Side-chain replacements in a minibinder against a bacterial DUF6285 domain-containing protein

Target sequence: MPDRPDALELLEAVRGFLETEVAKGATDPRLRFRALVAANALSIAGRELVLDETSPSAEARILRELLREAPSGAPPAEEALALSWELCRRIRAGTSPSETAGAVRRIVEGKLAAASPRYLQKKR

Starting binder, 80 residues: MSEIEELIAEIAELPEDKALAIFADLAEKYGDWANRLYFLVIIEAEEDDDEDDIDVIANIAALEEIIDPADLRRLVEKYR

Co-folded model of the target and the binder:
Amino acid sequence: MPDRPDALELLEAVRGFLETEVAKGATDPRLRFRALVAANALSIAGRELVLDETSPSAEARILRELLREAPSGAPPAEEALALSWELCRRIRAGTSPSETAGAVRRIVEGKLAAASPRYLQKKR
Amino acid sequence: MSEIEELIAEIAELPEDKALAIFADLAEKYGDWANRLYFLVIIEAEEDDDEDDIDVIANIAALEEIIDPADLRRLVEKYR
């Protein structure tokens, strides 16, 4: 049954309200700016929902390579979470691989498409 | 400049191994929010002066709502 708004449609509706009703109608520049910041946070959340459809598989692959683990057979999101916990444990213990900083950067940069697309455009 | 923003700048000046340790400890309590903080650290460390980036501003504002600055301050002092 196709008639319910999905999360993206709800985020878009609230973002539009913040931009066109709250920010446009505000006479206080501080309120206007804060409304625009909030609207942009909803844009980020919307982009993250789209990214979450494919991001866990990429993250799990990077983490498996880093930690020398075989695929677990679990859903990608569960696998990525478990491997992330193990990596964090090794970082705290001082036993993480020398490639850890690079791998974490790769994982985090993969998330930047949602969080700050303009930053990615600045990188060559 | 908020306390979270100040702490991100402080972490960006730390050696990479210490910044990773902060990330790992923060992730234990805050999960994926630690990733969000860490990419802001990376951006800060690259000394890009685009402080007007609305995406960066919005990410910081979101972190301010979620992360208790006392927790992050404690971690910075722990690994400094």
């Amino acid at each position: 049954m196709p008639d319910r708004p999905d999360a993206l449609e709800l985020l878009e509706a609230v973002r539009g309200f913040l931009e066109t009703e709250v920010a446009k109608g505000a006479t206080d520049p501080r309120l206007r700016f804060r409304a625009l910041v909030a609207a942009n946070a909803l844009s980020i959340a919307g982009r993250e929902l789209v990214l979450d459809e494919t991001s866990p598989s990429a993250e799990a692959r990077i983490l498996r390579e880093l930690l020398r683990e075989a695929p677990s057979g679990a859903p990608p999101a569960e696998e990525a979470l478990a491997l992330s916990w193990e990596l964090c444990r090794r970082i705290r213990a001082g036993t993480s691989p020398s490639e850890t900083a690079g791998a974490v950067r790769r994982i985090v940069e993969g998330k930047l498409a949602a969080a700050s697309p303009r930053y990615l455009q600045k990188k060559r | 400049m908020s306390e979270i923003e100040e702490l991100i700048a402080e972490i960006a000046e730390l050696p990479e191994d210490k910044a990773l340790a902060i990330f790992a400890d923060l992730a234990e309590k805050y999960g994926d929010w630690a990733n969000r903080l860490y990419f802001l650290v990376i951006i800060e460390a690259e000394e890009d002066d685009d402080e007007d980036d609305i995406d960066v501003i919005a990410n910081i504002a979101a972190l301010e709502e979620i992360i208790d600055p006392a927790d992050l301050r404690r971690l910075v002092e722990k690994y400094r």

The site was mostly helical. The binder's second helix lay against target Cys88, Ile91, Arg92, Ala101 and Val104. Its third ran along the target from Arg105 to Lys123, and its fourth met Phe33, Val37, Asn40 and Ala41. All structures and binding changes here were computed, not measured.

Each variant was compared with the template, meaning the best design up to that point. Replaced residues always belong to the binder, and the partners they touched belong to the target.

E47Q neutralized a loop glutamate that had no lasting contact with the target. The modelled interaction stayed about the same, so the template was kept. Gln47 only grazed Tyr119 and Lys122, probably too lightly to matter.

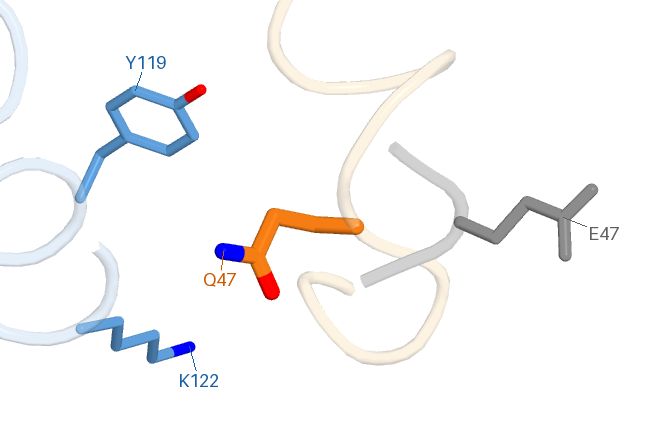
E47Q near target Tyr119 and Lys122, with the old side chain gray, the new one orange and target residues blue. The close-ups each come from a single predicted structure, whose polar contacts are dashed; the discussion ignores those that don't recur across predictions.

L20Y, D25E and D32Y came together. Leu20 had rested on Ala101 and Val104, while Asp25 and Asp32 formed salt bridges with Arg92 and Lys111, respectively. The set was expected to hurt badly, and the variant could not be placed reliably on the target. Tyrosine may have been too bulky for the leucine's spot, but no single replacement could be blamed.

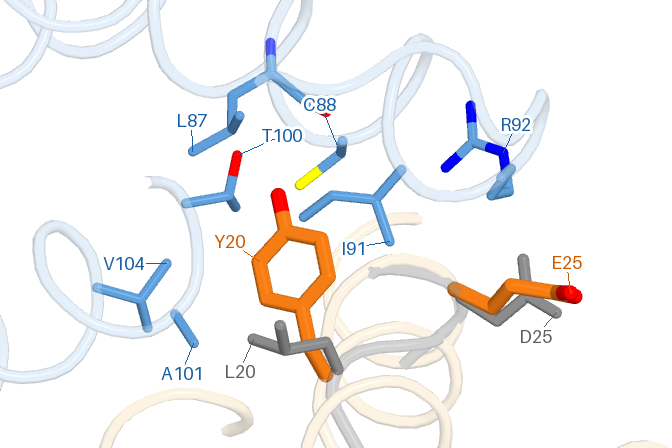
L20Y and D25E, laid onto the template's pose, with target Ile91, Arg92, Ala101 and Val104.

A24H was paired with Y38I. Ala24 had sat against Cys88 and Ile91, with a backbone hydrogen bond to Arg92, and Tyr38 had leaned on Val104. The modelled interaction got much weaker, with no dependable binding arrangement. An alanine so close to the target may leave no room for a ring, and isoleucine has less reach than tyrosine.

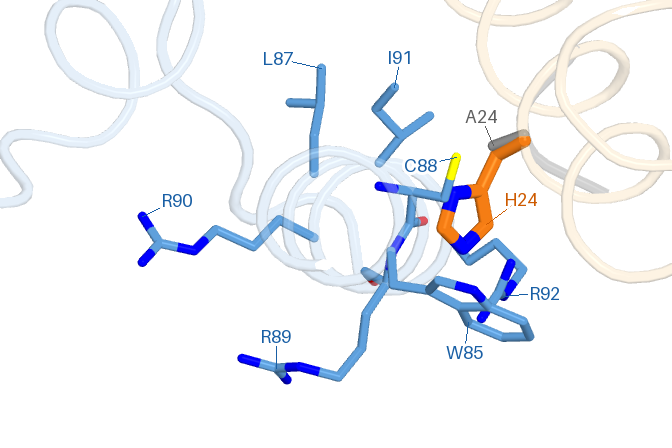
A24H, laid onto the template's pose, with target Cys88, Ile91 and Arg92.

Next came F39Q, E46D and E47Q. Phe39 had covered Val108, Leu112 and Ala115. Glu46 had formed salt bridges with Arg105 and Lys123 and a hydrogen bond with Tyr119, while Glu47 had no regular partner. This combination was expected to help and became the template.

Gln39 still touched Val108 and Leu112, and Gln47 stayed free. Asp46 gave up Lys123 but kept its bonds to Arg105 and Tyr119, and now also lay against that tyrosine. Elsewhere, binder Ile43 gained Leu112 and binder Phe23 lost Val104. The shorter acid may have fitted more snugly. Since E47Q alone had changed little, the other replacements were the likelier contributors, though their shares were unknown.

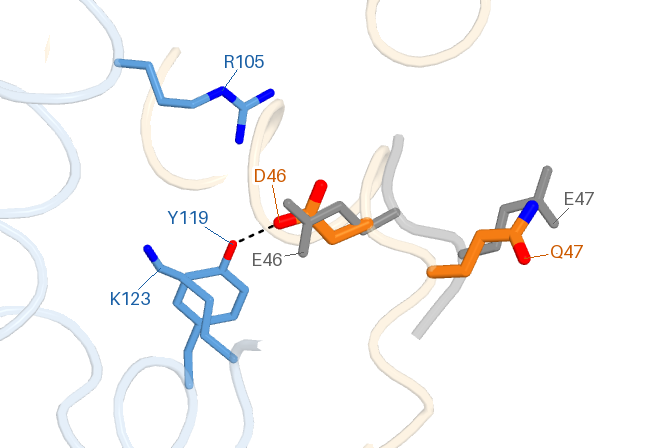
E46D and E47Q with target Arg105, Tyr119 and Lys123.

D25E, I42V and I43E followed. In the template, Asp25 touched Arg92, Ile42 lay on Arg105 and Val108, and Ile43 met Leu112 and Tyr119. The modelled interaction weakened sharply, and the binder's position became uncertain. Trimming one isoleucine and putting a charge in place of the other plausibly spoiled the third helix's nonpolar face.

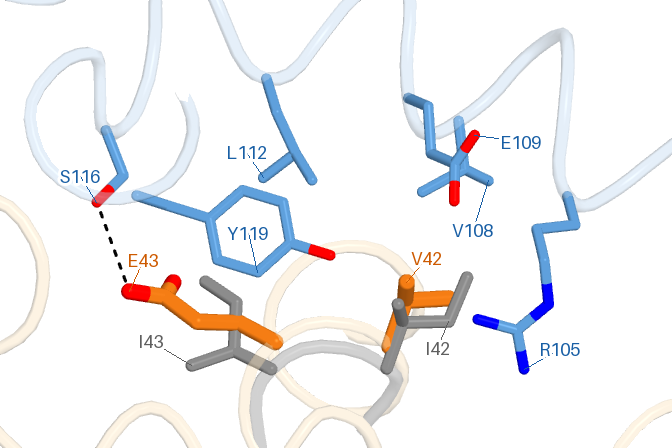
I42V and I43E with target Arg105, Val108, Leu112 and Tyr119.

D55E, A58E and N59D altered the fourth helix. Asp55 had hydrogen-bonded to Asn40, paired with Arg47 and touched Ile44 and Ser116. Ala58 had nestled against Asn40 and Ala41, and Asn59 had hydrogen-bonded to the backbone of Ala115. These replacements were expected to hurt greatly, and no trustworthy complex emerged. They may have crowded negative charge into a tight space, and aspartate lacks asparagine's side-chain hydrogen-bond donor.

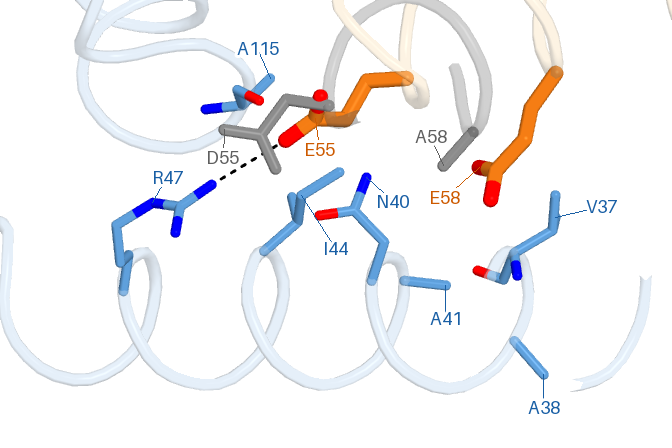
D55E and A58E with target Asn40, Ala41, Ile44 and Arg47.

F23M and D53L replaced a phenylalanine that just brushed Cys88 and a loop aspartate that hydrogen-bonded to Ser116. The result was a far weaker modelled interaction without a well-defined placement. Leucine's side chain cannot make that hydrogen bond, which was one possible cause, though the methionine could also have contributed.

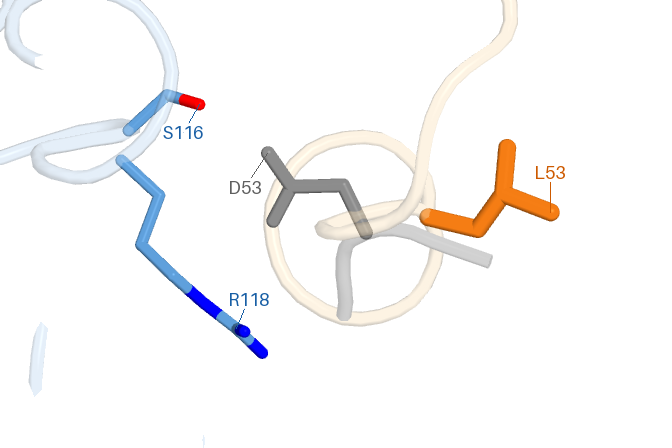
D53L with target Ser116 and Arg118.

I54M was combined with A58L. Ile54 had lain against Val37 and Asn40, its backbone hydrogen-bonded to Asn40, and Ala58 had contacted Asn40 and Ala41. The pair was expected to hurt severely. Met54 hardly reached Asn40, Leu58 touched Val37 instead of the alanine's partners, and binder Asn59 lost its bond to Ala115. The longer side chains may have pushed the fourth helix out of its seat.

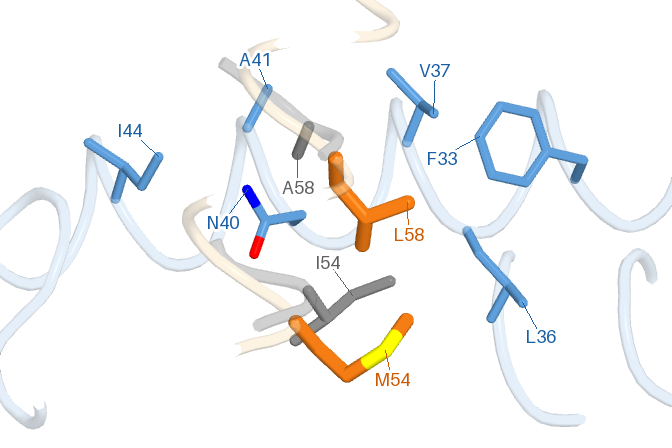
A58L and I54M with target Val37, Asn40 and Ala41.

E28R and N35E changed the charge at two sites. Glu28 had made a salt bridge with Arg92, and Asn35 had rested against Lys111. The modelled interaction became much weaker, and the docking was unreliable. Arg28 would have put like charges face to face. Glu35 might have been thought to suit the lysine, but its own effect could not be separated.

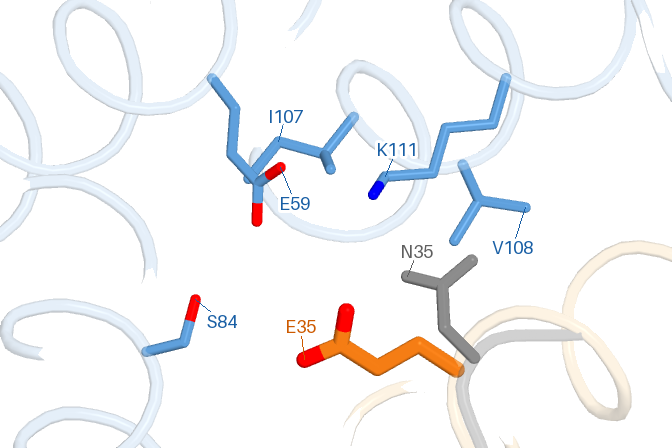
N35E, laid onto the template's pose, with target Val108 and Lys111.

F23L on its own removed the ring that skimmed Cys88. It was expected neither to help nor to hurt appreciably, and the template stood. Leu23 lightly touched Val104, while binder Ile54 lost contact with Val37. The ring at position 23 apparently contributed little that leucine could not.

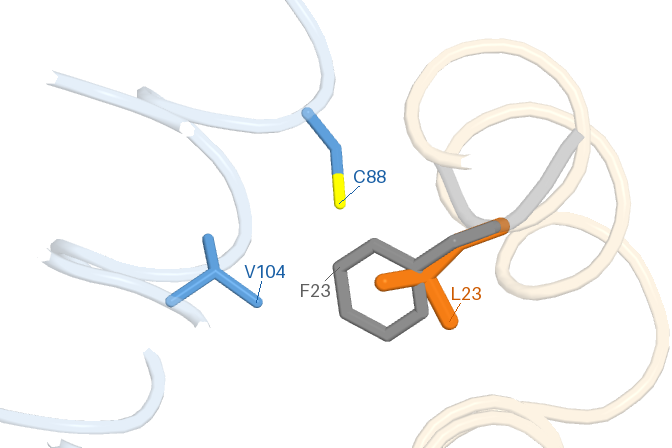
F23L with target Cys88 and Val104.

A27R put a long, charged side chain where alanine had only faint contact with Trp85 and Cys88. The modelled interaction got weaker. Arg27 hydrogen-bonded to Ser84 and lay on Cys88, and binder Asp25 regained its salt bridge with Arg92, but binder Asn35 lost Lys111. The new bonds may not have repaid the cost of fitting a larger residue between the helices.

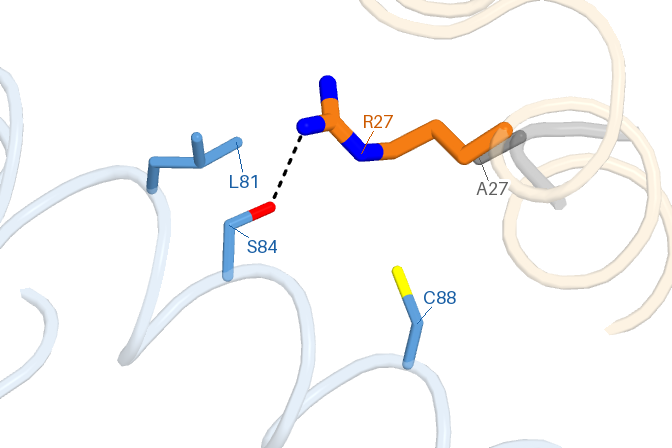
A27R with target Leu81, Ser84 and Cys88.

I42T and A58V were tried together, where Ile42 had touched Arg105 and Val108 and Ala58 had touched Asn40 and Ala41. They were expected to hurt a great deal. Thr42 retained only Val108. Val58 added Val37 and Ile44 to the alanine's partners and binder Asp55 reached Ala115, but the backbone bond from binder Ile54 to Asn40 disappeared. Thinner packing at 42 or crowding at 58 could have outweighed the added contacts.

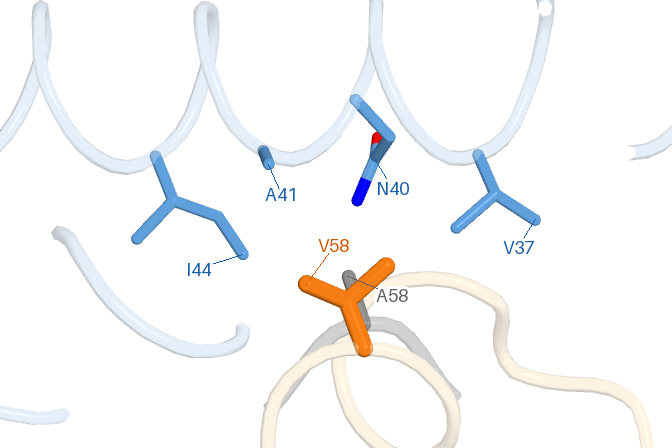
A58V with target Val37, Asn40, Ala41 and Ile44.

L20Y and D53W introduced aromatic rings in place of the leucine on Ala101 and Val104 and the aspartate bonded to Ser116. A large weakening of the modelled interaction followed, with no credible binding geometry. Excess bulk and the loss of the aspartate's bond were both plausible causes. Each position had appeared in an earlier poor variant, but neither was changed alone.

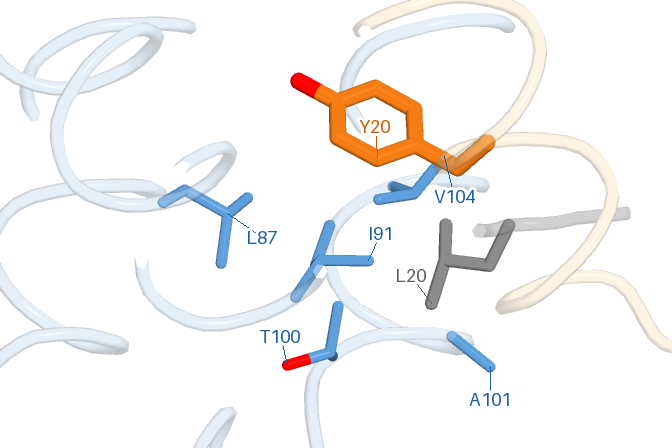
L20Y with target Ile91, Thr100, Ala101 and Val104.

E28M, I42D and I54H each affected a different helix. Glu28 had paired with Arg92, Ile42 had covered Arg105 and Val108, and Ile54 had held Val37 and Asn40. Together they were expected to hurt heavily, and where the binder sat was left in doubt. Removing a salt bridge while setting polar groups against the target's valines probably undermined several anchors at once.

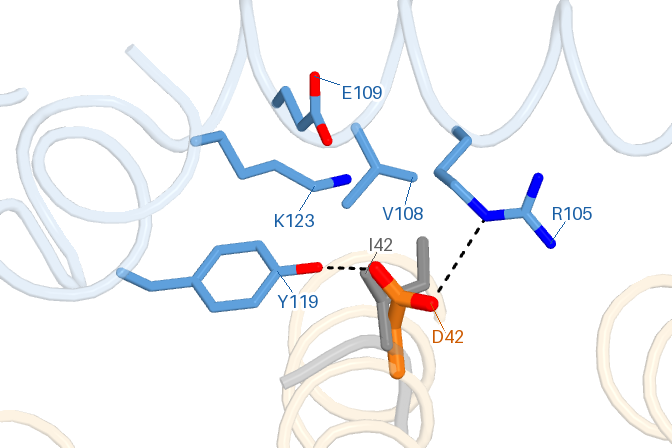
I42D with target Arg105, Val108 and Glu109.

L20I, A27I and A58S came next. Leu20 had contacted Ala101 and Val104, Ala27 had grazed Trp85 and Cys88, and Ala58 had met Asn40 and Ala41. The modelled interaction was weaker than the template's.

Ile20 exchanged Val104 for Ile91, and Ile27 rested on Cys88. Ser58 kept the alanine's contacts and added hydrogen bonds to Asn40 and the Val37 backbone. Binder Phe23, Asp25 and Asp55 also picked up Val104, a salt bridge to Arg92, and Ala115, respectively. These gains did not explain the decline, although isoleucine's branch near the backbone may have fitted poorly.

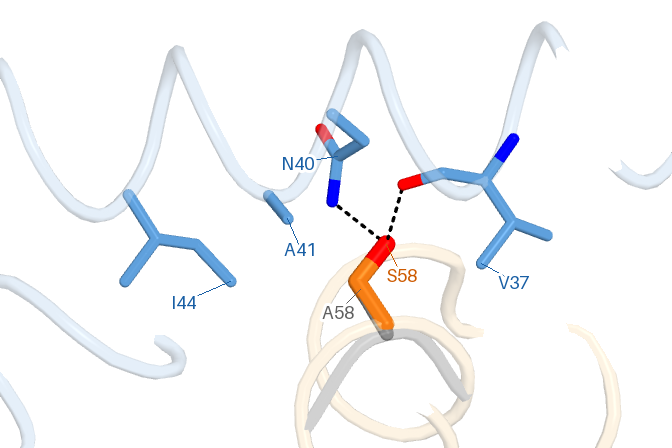
A58S with target Val37, Asn40, Ala41 and Ile44.

N35L swapped the asparagine lying against Lys111 for a nonpolar residue of similar size. It was expected to help, and this variant became the template. Leu35 kept the Lys111 contact, and binder Phe23 settled more firmly on Cys88. Much of a lysine side chain is hydrocarbon, so leucine probably suited it better than a polar amide did.

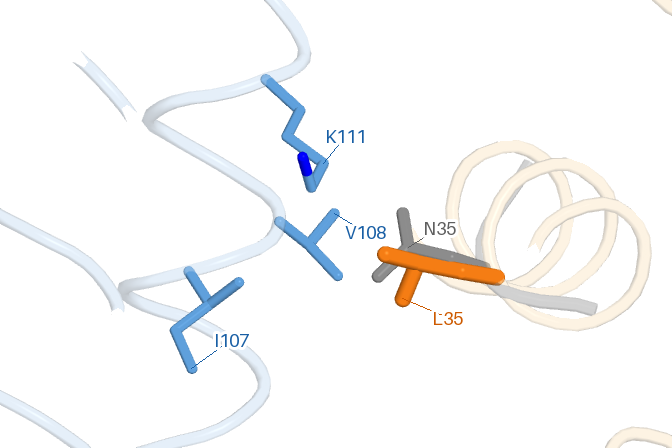
N35L with target Ile107, Val108 and Lys111.

A21Q, F23M and A24P all fell in the second helix. Ala21 had been just within reach of Ile91, Phe23 had lain on Cys88, and Ala24 had touched Cys88 and Ile91 with its backbone bonded to Arg92. The modelled interaction got far weaker. The binder took up a different position, with Met23 on Trp85 and no persistent partner for Gln21 or Pro24. Proline lacks the backbone NH that a helix relies on, so it may have distorted this segment.

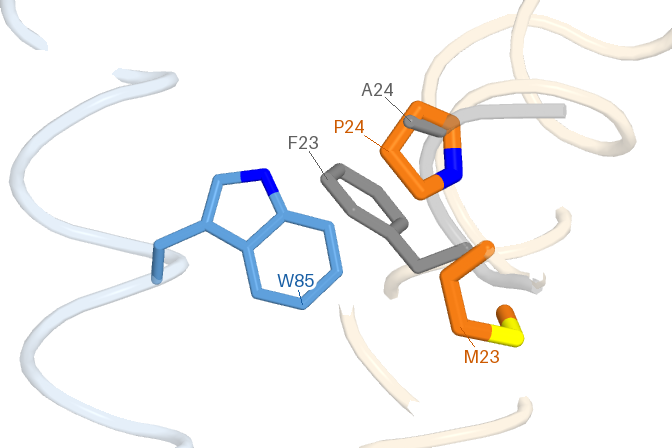
A24P and F23M with target Trp85, the template laid onto the variant's pose.

D32M was paired with Q39Y. In this template Asp32 no longer had a steady partner, and Gln39 touched Val108 and Leu112. The modelled interaction got stronger, and both replacements were kept.

Met32 spread over Leu81, Ser84, Trp85 and Cys88, while Tyr39 covered Val108, Lys111, Leu112 and Ala115. Binder Ala27 gained Trp85 and binder Leu35 gained Val108, though binder Ile43 lost Leu112. Flexible methionine seemed to fill an underused, largely nonpolar patch, and tyrosine restored a broad ring at 39. Either or both could have produced the gain.

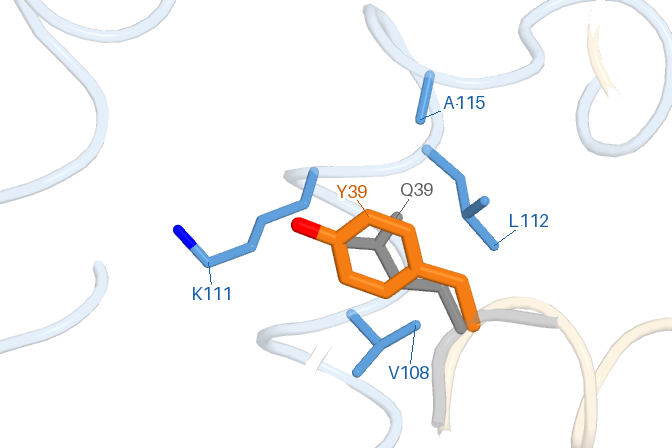
Q39Y with target Val108, Lys111, Leu112 and Ala115.

That variant was the best overall, carrying D32M, N35L, F39Y (by way of glutamine), E46D and E47Q. Its interface was modelled with confidence, and its predicted binding was far stronger than the starting binder's.

Final sequence: MSEIEELIAEIAELPEDKALAIFADLAEKYGMWALRLYYLVIIEADQDDDEDDIDVIANIAALEEIIDPADLRRLVEKYR

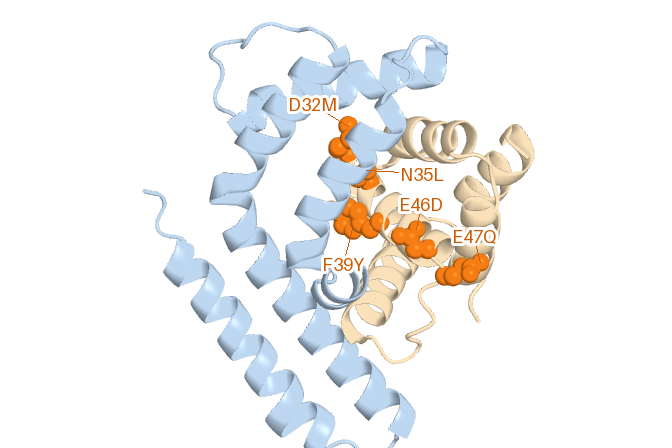
The final complex, with the target pale blue, the binder pale orange and side chains that differ from the start as orange spheres.

For this target, the predictions favored broad, mostly nonpolar coverage from the binder's third helix: Met32 on the Leu81 to Cys88 patch, Leu35 and Tyr39 around Val108 and Lys111, Ile42 on Arg105 and Val108, and Ile43 on Tyr119. Leu20 and Ile54 supplied aliphatic packing on the flanking helices, with small alanines at 24, 27 and 58. Around this core, they favored keeping binder Glu28, Asp46 and Asp55 opposite target Arg92, Arg105 and Arg47, along with the hydrogen bonds from binder Asp53 and Asn59 to target Ser116 and Ala115.

Position 47 tolerated glutamine and position 23 tolerated leucine. The predictions argued against enlarging those alanines, putting tyrosine at 20, shrinking or charging the isoleucines, or removing the polar anchors. Most of those warnings came from combined replacements, so they applied less certainly to any one position.